# Fitting a minibinder to a GIY-YIG domain

The surface this binder covers is part helix and part sheet, with leucines and tyrosines running through it and charged side chains around the rim. It belongs to a bacterial GIY-YIG domain-containing protein, and the binder, a helical protein of 79 residues, meets it mainly with its first two helices.

Target sequence: MHYYVYILKCKDGTLYTGWTNDLEARLTAHREGRGAKYTRGRRPLELVYTEELPSKSEAAKREYQIKRMARRQKELLIDS

Starting binder: DFSVLRDIVEHYAGRLRTEKQERTLISILQSRVRRLENTKSPRDKRIRAAAIALIAALRKDPLSEEVKRRIQALARLAQ

Predicted structure:
């Protein structure tokens, strides 16, 4: 079982962070407007970051860390 | 149908610098290969075969021109 943290760039230029154990299914859900309330009205979405984590716990922790980053820190992460 | 897969492989086209990134892409591709194992669709069979070939190329040399070509080929099939 593989776990991923990801960042989507929304139509309005804001960044959305999430985690999943199935990246394709989760991104499909976002594209179809059933992924999250925040992204539903901000489509189209662009995948700008992925990171694999060894467990659900690590993925959730990493998601939390990234969500608390300032915009500039997130941009440095995306460009790495 | 496969536009998300296309977006994922294109994301990795410029980001295969570490063993972690290689393993991540391989894991995503393996998941797709498993989902298409029993498909009867000719397009799905071509996508499955292209994913298998990309996995093999990644395991040989993730920085190779073959990997670059196979990412592009899979992305085209996924359009």

All structures and binding effects described here are computed predictions, not laboratory measurements. Each trial makes substitutions in the best design so far and is judged against it.

## Where helices 1 and 2 meet the target

Trial 1 is V4->L + H11->F, both in binder helix 1. V4 rests against the target's helical residues E24, L27 and T28, while H11 lies on target strand residues L47, V48 and Y49. Predicted binding after the pair is much weaker. The variant has no reliable bound structure, so the loss cannot be traced to either the longer leucine or the nonpolar ring.

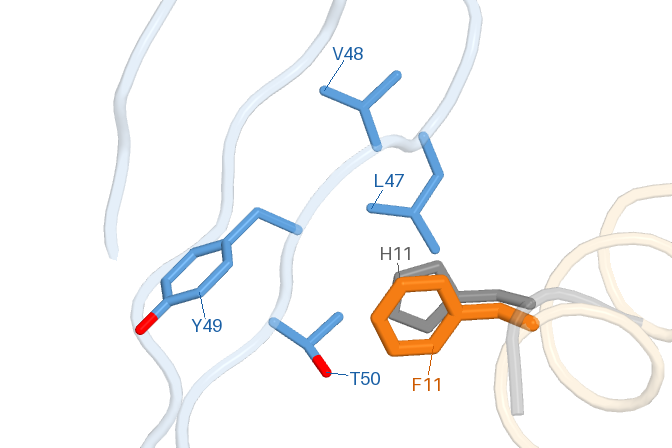
H11->F, with the old side chain in gray, the new one in orange, and target L47, V48, Y49 and T50 in blue. Here and below, any dashes link polar atoms that lie close in one sampled model; the description keeps to bonds found in a majority of the models.

Trial 2, I28->M, changes a helix 2 residue that sits against target Y4 and L23. Carrying it, the binder is expected to attach less firmly. Its placement becomes uncertain, but flexible methionine may fill this hydrophobic spot less neatly than branched isoleucine.

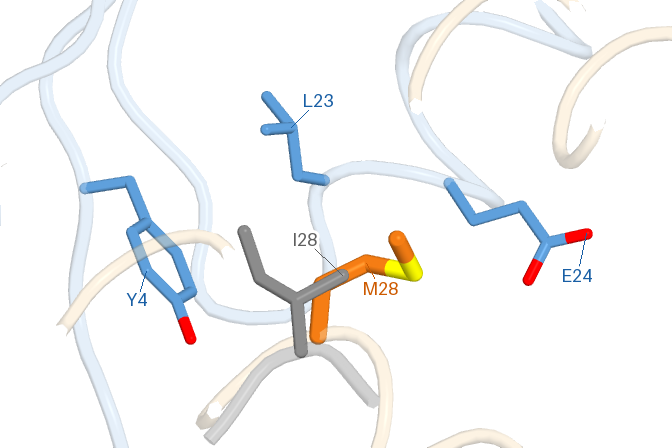
I28->M beside target Y4, L23 and E24.

Trial 3 stays on helix 2 with T24->H + S27->Q. Binder T24 touches target Y4 and E52, and binder S27 leans on target H2 while hydrogen bonding to that same tyrosine. The variant is predicted to be strongly affinity-lowering, and no trustworthy complex emerges. Both side chains grow, so crowding by either is plausible.

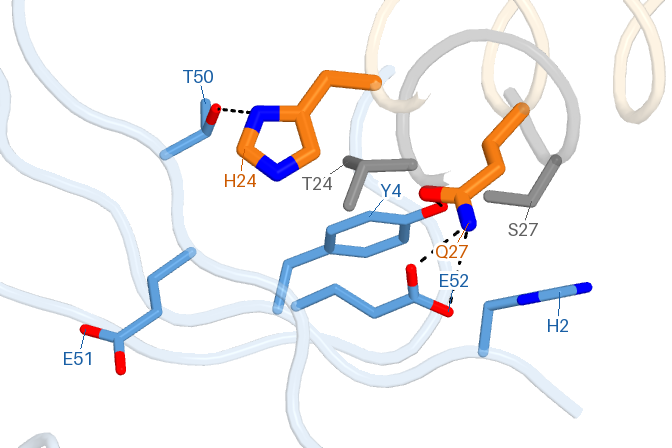
T24->H + S27->Q with target H2, Y4, T50, E51 and E52.

## Helix 2 and its acidic neighbors

Trial 4, R35->K, replaces an arginine that forms a salt bridge with D22 in a target loop. Modelled binding after the substitution is stronger, and K35 is carried forward. Lysine makes the same bridge, so the contacts alone do not explain the gain.

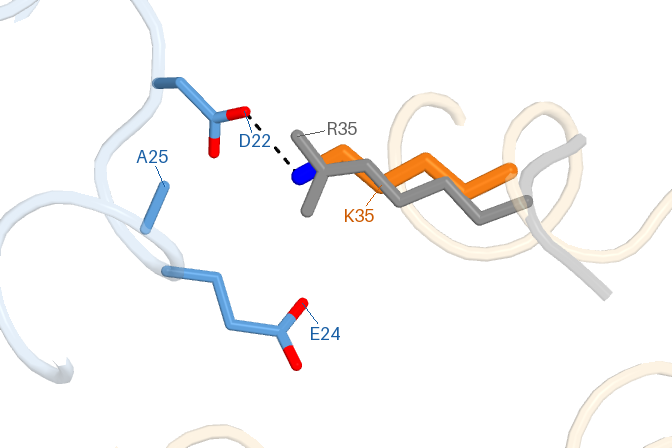
R35->K near target D22, E24 and A25.

Trial 5 is T24->N, at the threonine lying against target Y4 and E52. With it, the binder is predicted to hold on far less firmly. Asparagine only grazes target T50, E51 and E52, and binder R17 loses its hydrogen bond to the backbone of target S80. Threonine's methyl-bearing branch probably offers the tyrosine a packing surface that a polar amide cannot.

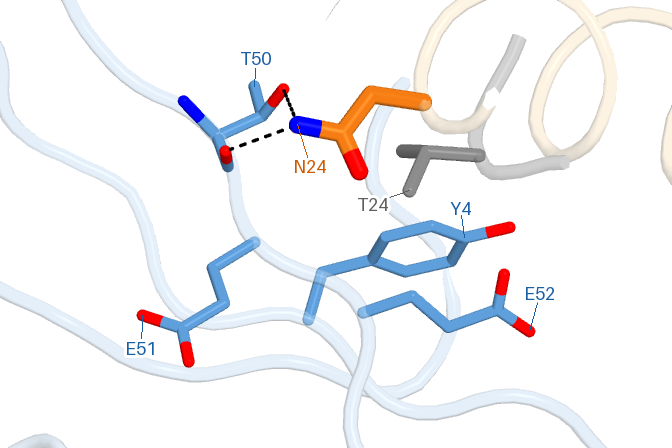
T24->N among target Y4, T50, E51 and E52.

## Along helix 1 and out to helix 3

Trial 6 combines V4->G + G14->K in helix 1. In the best design so far, V4 touches target E24, L27, T28 and R31, while G14 has no consistent partner. The pair is computed to be strongly affinity-enhancing, and both substitutions are kept.

The backbone of binder G4 now hydrogen bonds to target T28, and K14 forms a salt bridge with target E46. Other binder residues adjust: S3 moves its hydrogen bond from target R31 to T28, R15 pairs with target D79, I28 loses touch with target L23, and D1 approaches the like-charged target E32. Glycine may let the helix settle closer while lysine adds an anchor farther along, but their shares of the gain cannot be separated.

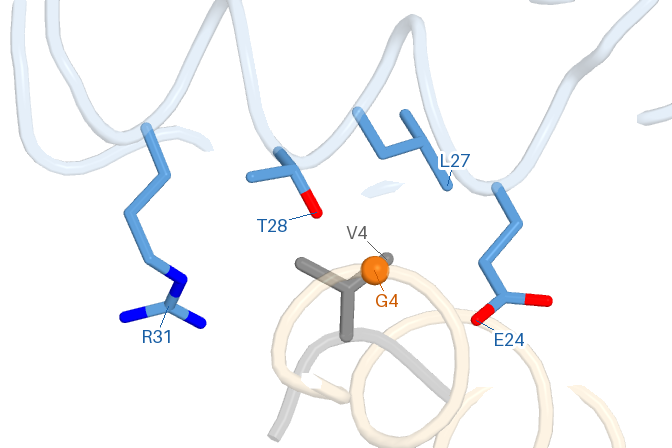
V4->G facing target E24, L27, T28 and R31.

Trial 7, D44->G, alters a helix 3 residue with no lasting target contact. Predicted binding is about the same, and the substitution is not retained. Glycine makes no contact either, which fits a position outside the interface.

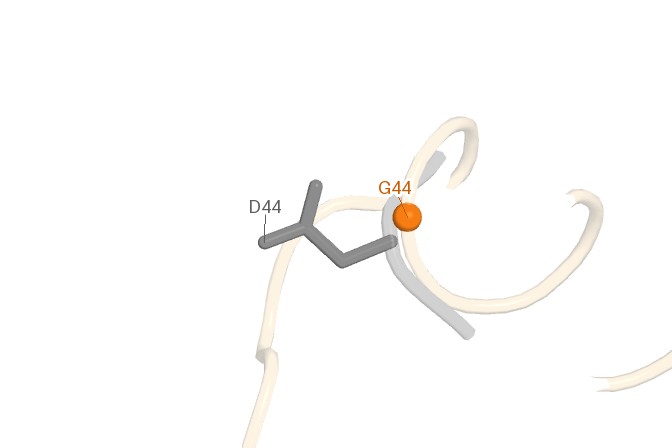
D44->G, with no target residue close enough to show.

Trial 8 is G4->Y + R17->H. Binder G4 makes its backbone hydrogen bond to target T28, and the loop residue R17 hydrogen bonds to the backbone of target D79 and S80. Carrying both, the binder is expected to attach much less firmly. It cannot be placed with confidence. Tyrosine could wedge the helices apart, histidine could fall short of arginine's reach, or both.

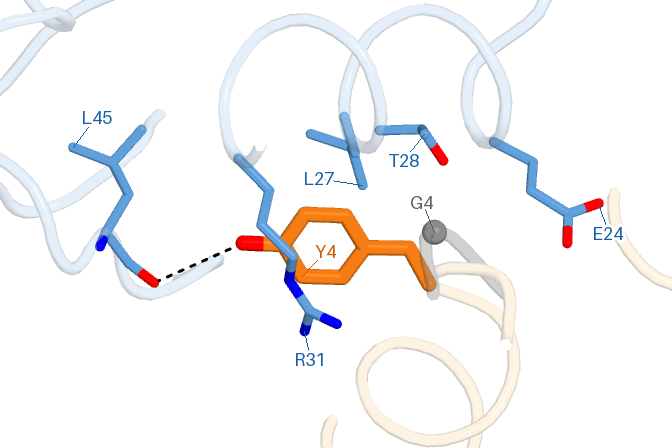
G4->Y with target E24, L27, T28, R31 and L45.

Trial 9, R15->T, changes the helix 1 arginine paired with target D79. The variant is modelled as affinity-lowering. Threonine finds no steady partner, and binder S3 loses its hydrogen bond to target T28. The likely cost is that a short, neutral side chain cannot replace the salt bridge.

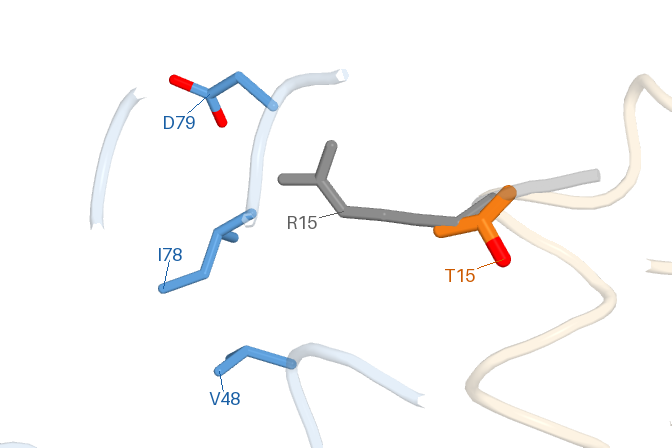
R15->T near target V48, I78 and D79.

Trial 10 is A53->E, at a helix 3 alanine that does not engage the target. Computed binding is essentially unchanged, and alanine stays. The glutamate also touches nothing on the target, so its charge is probably too distant to matter.

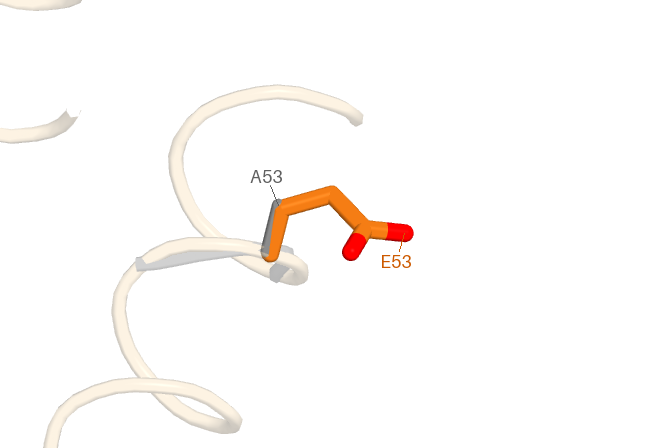
A53->E, with no target residue within drawing distance.

## Helix 1's contact face and the adjoining loop

Trial 11, D7->N, replaces the aspartate that forms a salt bridge with target R31. The resulting binder is predicted to attach less firmly. Asparagine merely brushes target L27 and L47. Since the two side chains are similar in size, the missing negative charge is the likely cause.

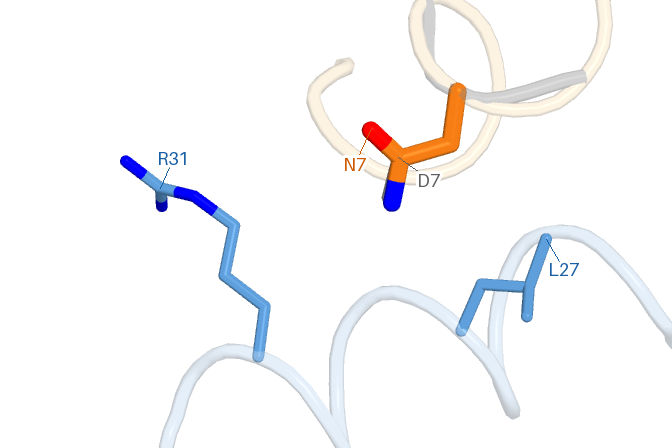
D7->N beside target L27 and R31.

Trial 12 makes G4->N alone, where the binder's backbone bonds to target T28. The prediction marks it as sharply affinity-lowering, with no dependable bound arrangement. This suggests that the helix, as it now sits, leaves little room for a side chain here, a reading consistent with the valine, leucine and tyrosine variants.

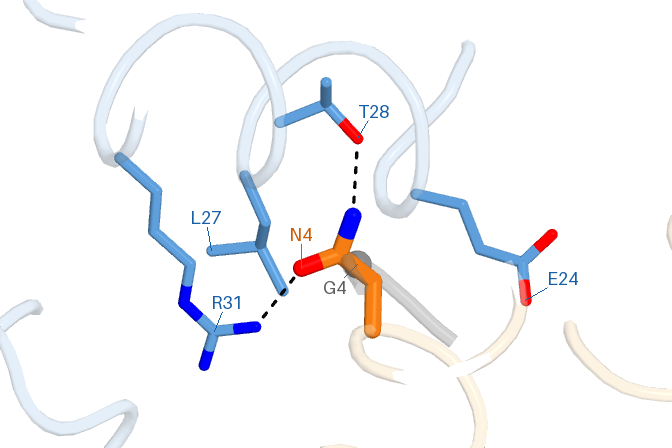
G4->N opposite target E24, L27, T28 and R31.

Trial 13 is L5->Y + H11->L. Binder L5 touches target E24, while H11 rests on target L47 and V48 and hydrogen bonds to the L47 backbone. Predicted binding after the pair is much weaker. Tyrosine keeps the contact with target E24, leucine spreads across target L47 through T50, and binder D7 gains contact with target L47. Leucine cannot make histidine's hydrogen bond, which may leave a polar backbone group unsatisfied, although the tyrosine could also be responsible.

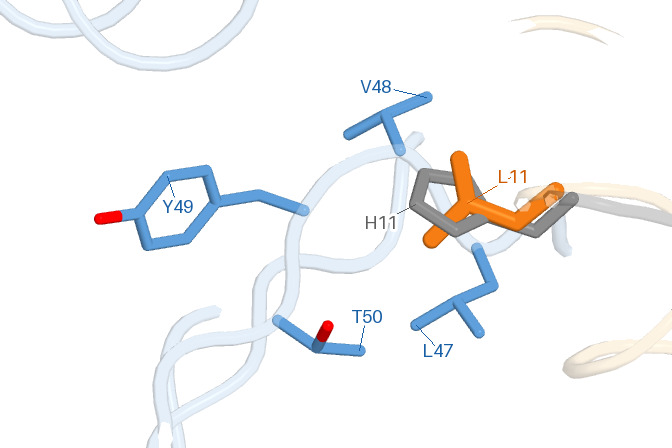
H11->L against target L47, V48, Y49 and T50.

Trial 14, T18->I, falls in the loop between binder helices 1 and 2, at a residue with no regular target contact. With isoleucine there, the binder is expected to attach far less firmly. No convincing complex is obtained, and direct contacts offer no explanation. Threonines just ahead of a helix often cap it with their hydroxyl, so the binder's own shape may be affected.

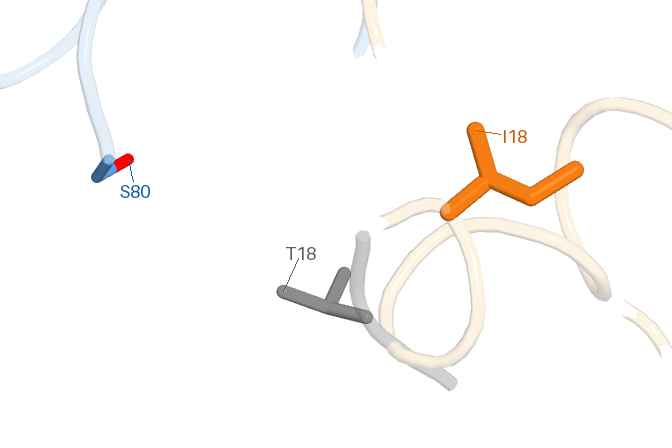
T18->I near target S80, with the variant laid onto the earlier design's pose.

Trial 15 pairs I8->F + R15->L. Binder I8 nestles against target L23, E24 and L27, and R15 bridges to target D79. The variant is computed to be strongly affinity-lowering, and its position on the target is unresolved. The ring may be too bulky and leucine cannot form a salt bridge, but this trial does not distinguish the two effects.

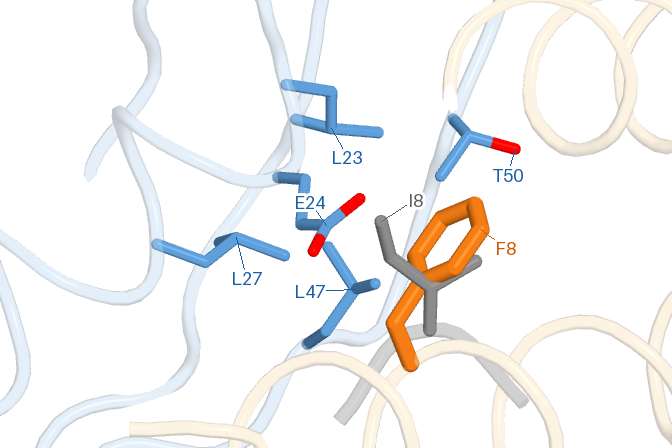
I8->F overlaid on the earlier design's pose, with target L23, E24, L27, L47 and T50.

Trial 16, I8->L, puts an isomer at the same spot against target L23, E24 and L27. Modelled binding is weaker. Leucine keeps those neighbors and adds target L47, so lost contacts are not the reason. Isoleucine's shape may simply suit the patch better.

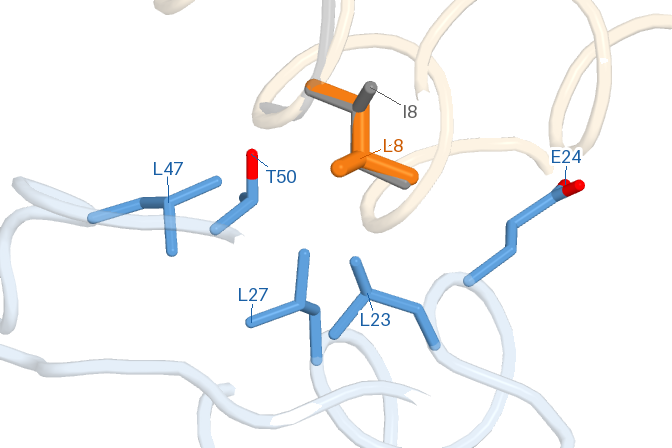
I8->L among target L23, E24, L27, L47 and T50.

## Helix 2 away from the contact face

Trial 17, E22->A, replaces a binder glutamate that has no stable target partner. Carrying it, the binder is predicted to attach more firmly, and the substitution is kept. Alanine makes no contact either, so any explanation is indirect: it favors helices, and it removes a negative charge from a binder approaching a largely acidic surface.

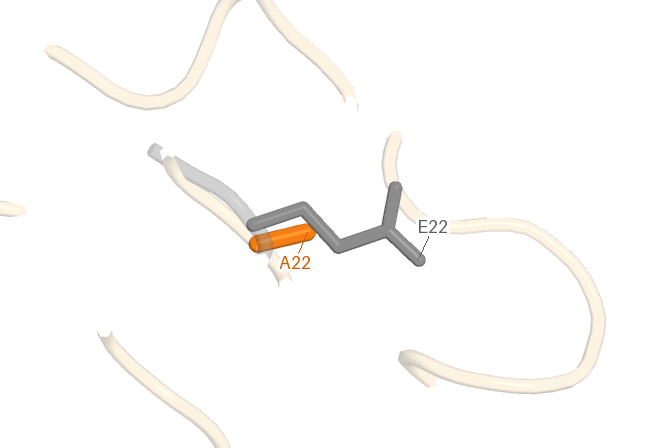
E22->A, with no target residue near enough to appear.

## The interface as a whole

The best design overall carries V4->G + G14->K + E22->A + R35->K. It is predicted to bind much more strongly than the start, with a confidently modelled interface.

Final binder: DFSGLRDIVEHYAKRLRTEKQARTLISILQSRVRKLENTKSPRDKRIRAAAIALIAALRKDPLSEEVKRRIQALARLAQ

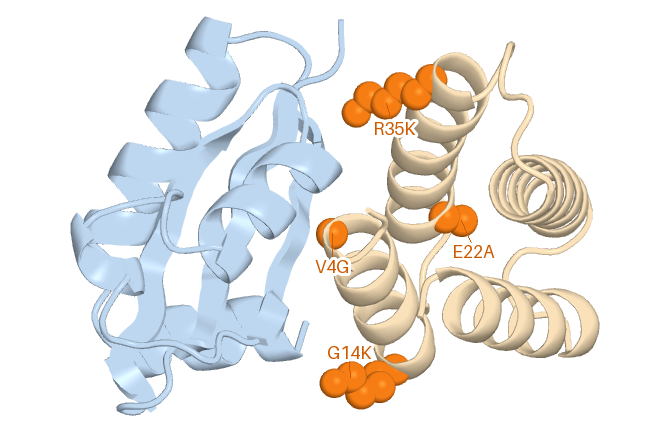
The final complex, with the target in pale blue, the binder in pale orange, and side chains that differ from the start as orange spheres.

In binder helix 1, the predictions favor glycine at position 4 against target T28 and isoleucine at 8 against target L23 and L27. Histidine at 11 and tyrosine at 12 supply hydrogen bonds to the target strand, though the first is changed only in pairs and the second is untested. In helix 2, they favor threonine at 24 and isoleucine at 28, both against target Y4, with a small hydrogen-bonding serine at 27 alongside.

Around the rim, the favored design matches charges: binder D7 with target R31, binder K14 with target E46, binder R32 with target E24, and binder K35 with target D22. Arginine is preferred to threonine at binder position 15, although its bridge to target D79 is not among the final model's steady contacts. Off the interface, alanine is favored at 22, while positions 44 and 53 tolerate the substitutions tried.

The predictions argue against adding bulk at binder position 4, reshaping the branched side chains at 8, 24 and 28, neutralizing 7 or 15, and putting isoleucine in place of the loop threonine at 18.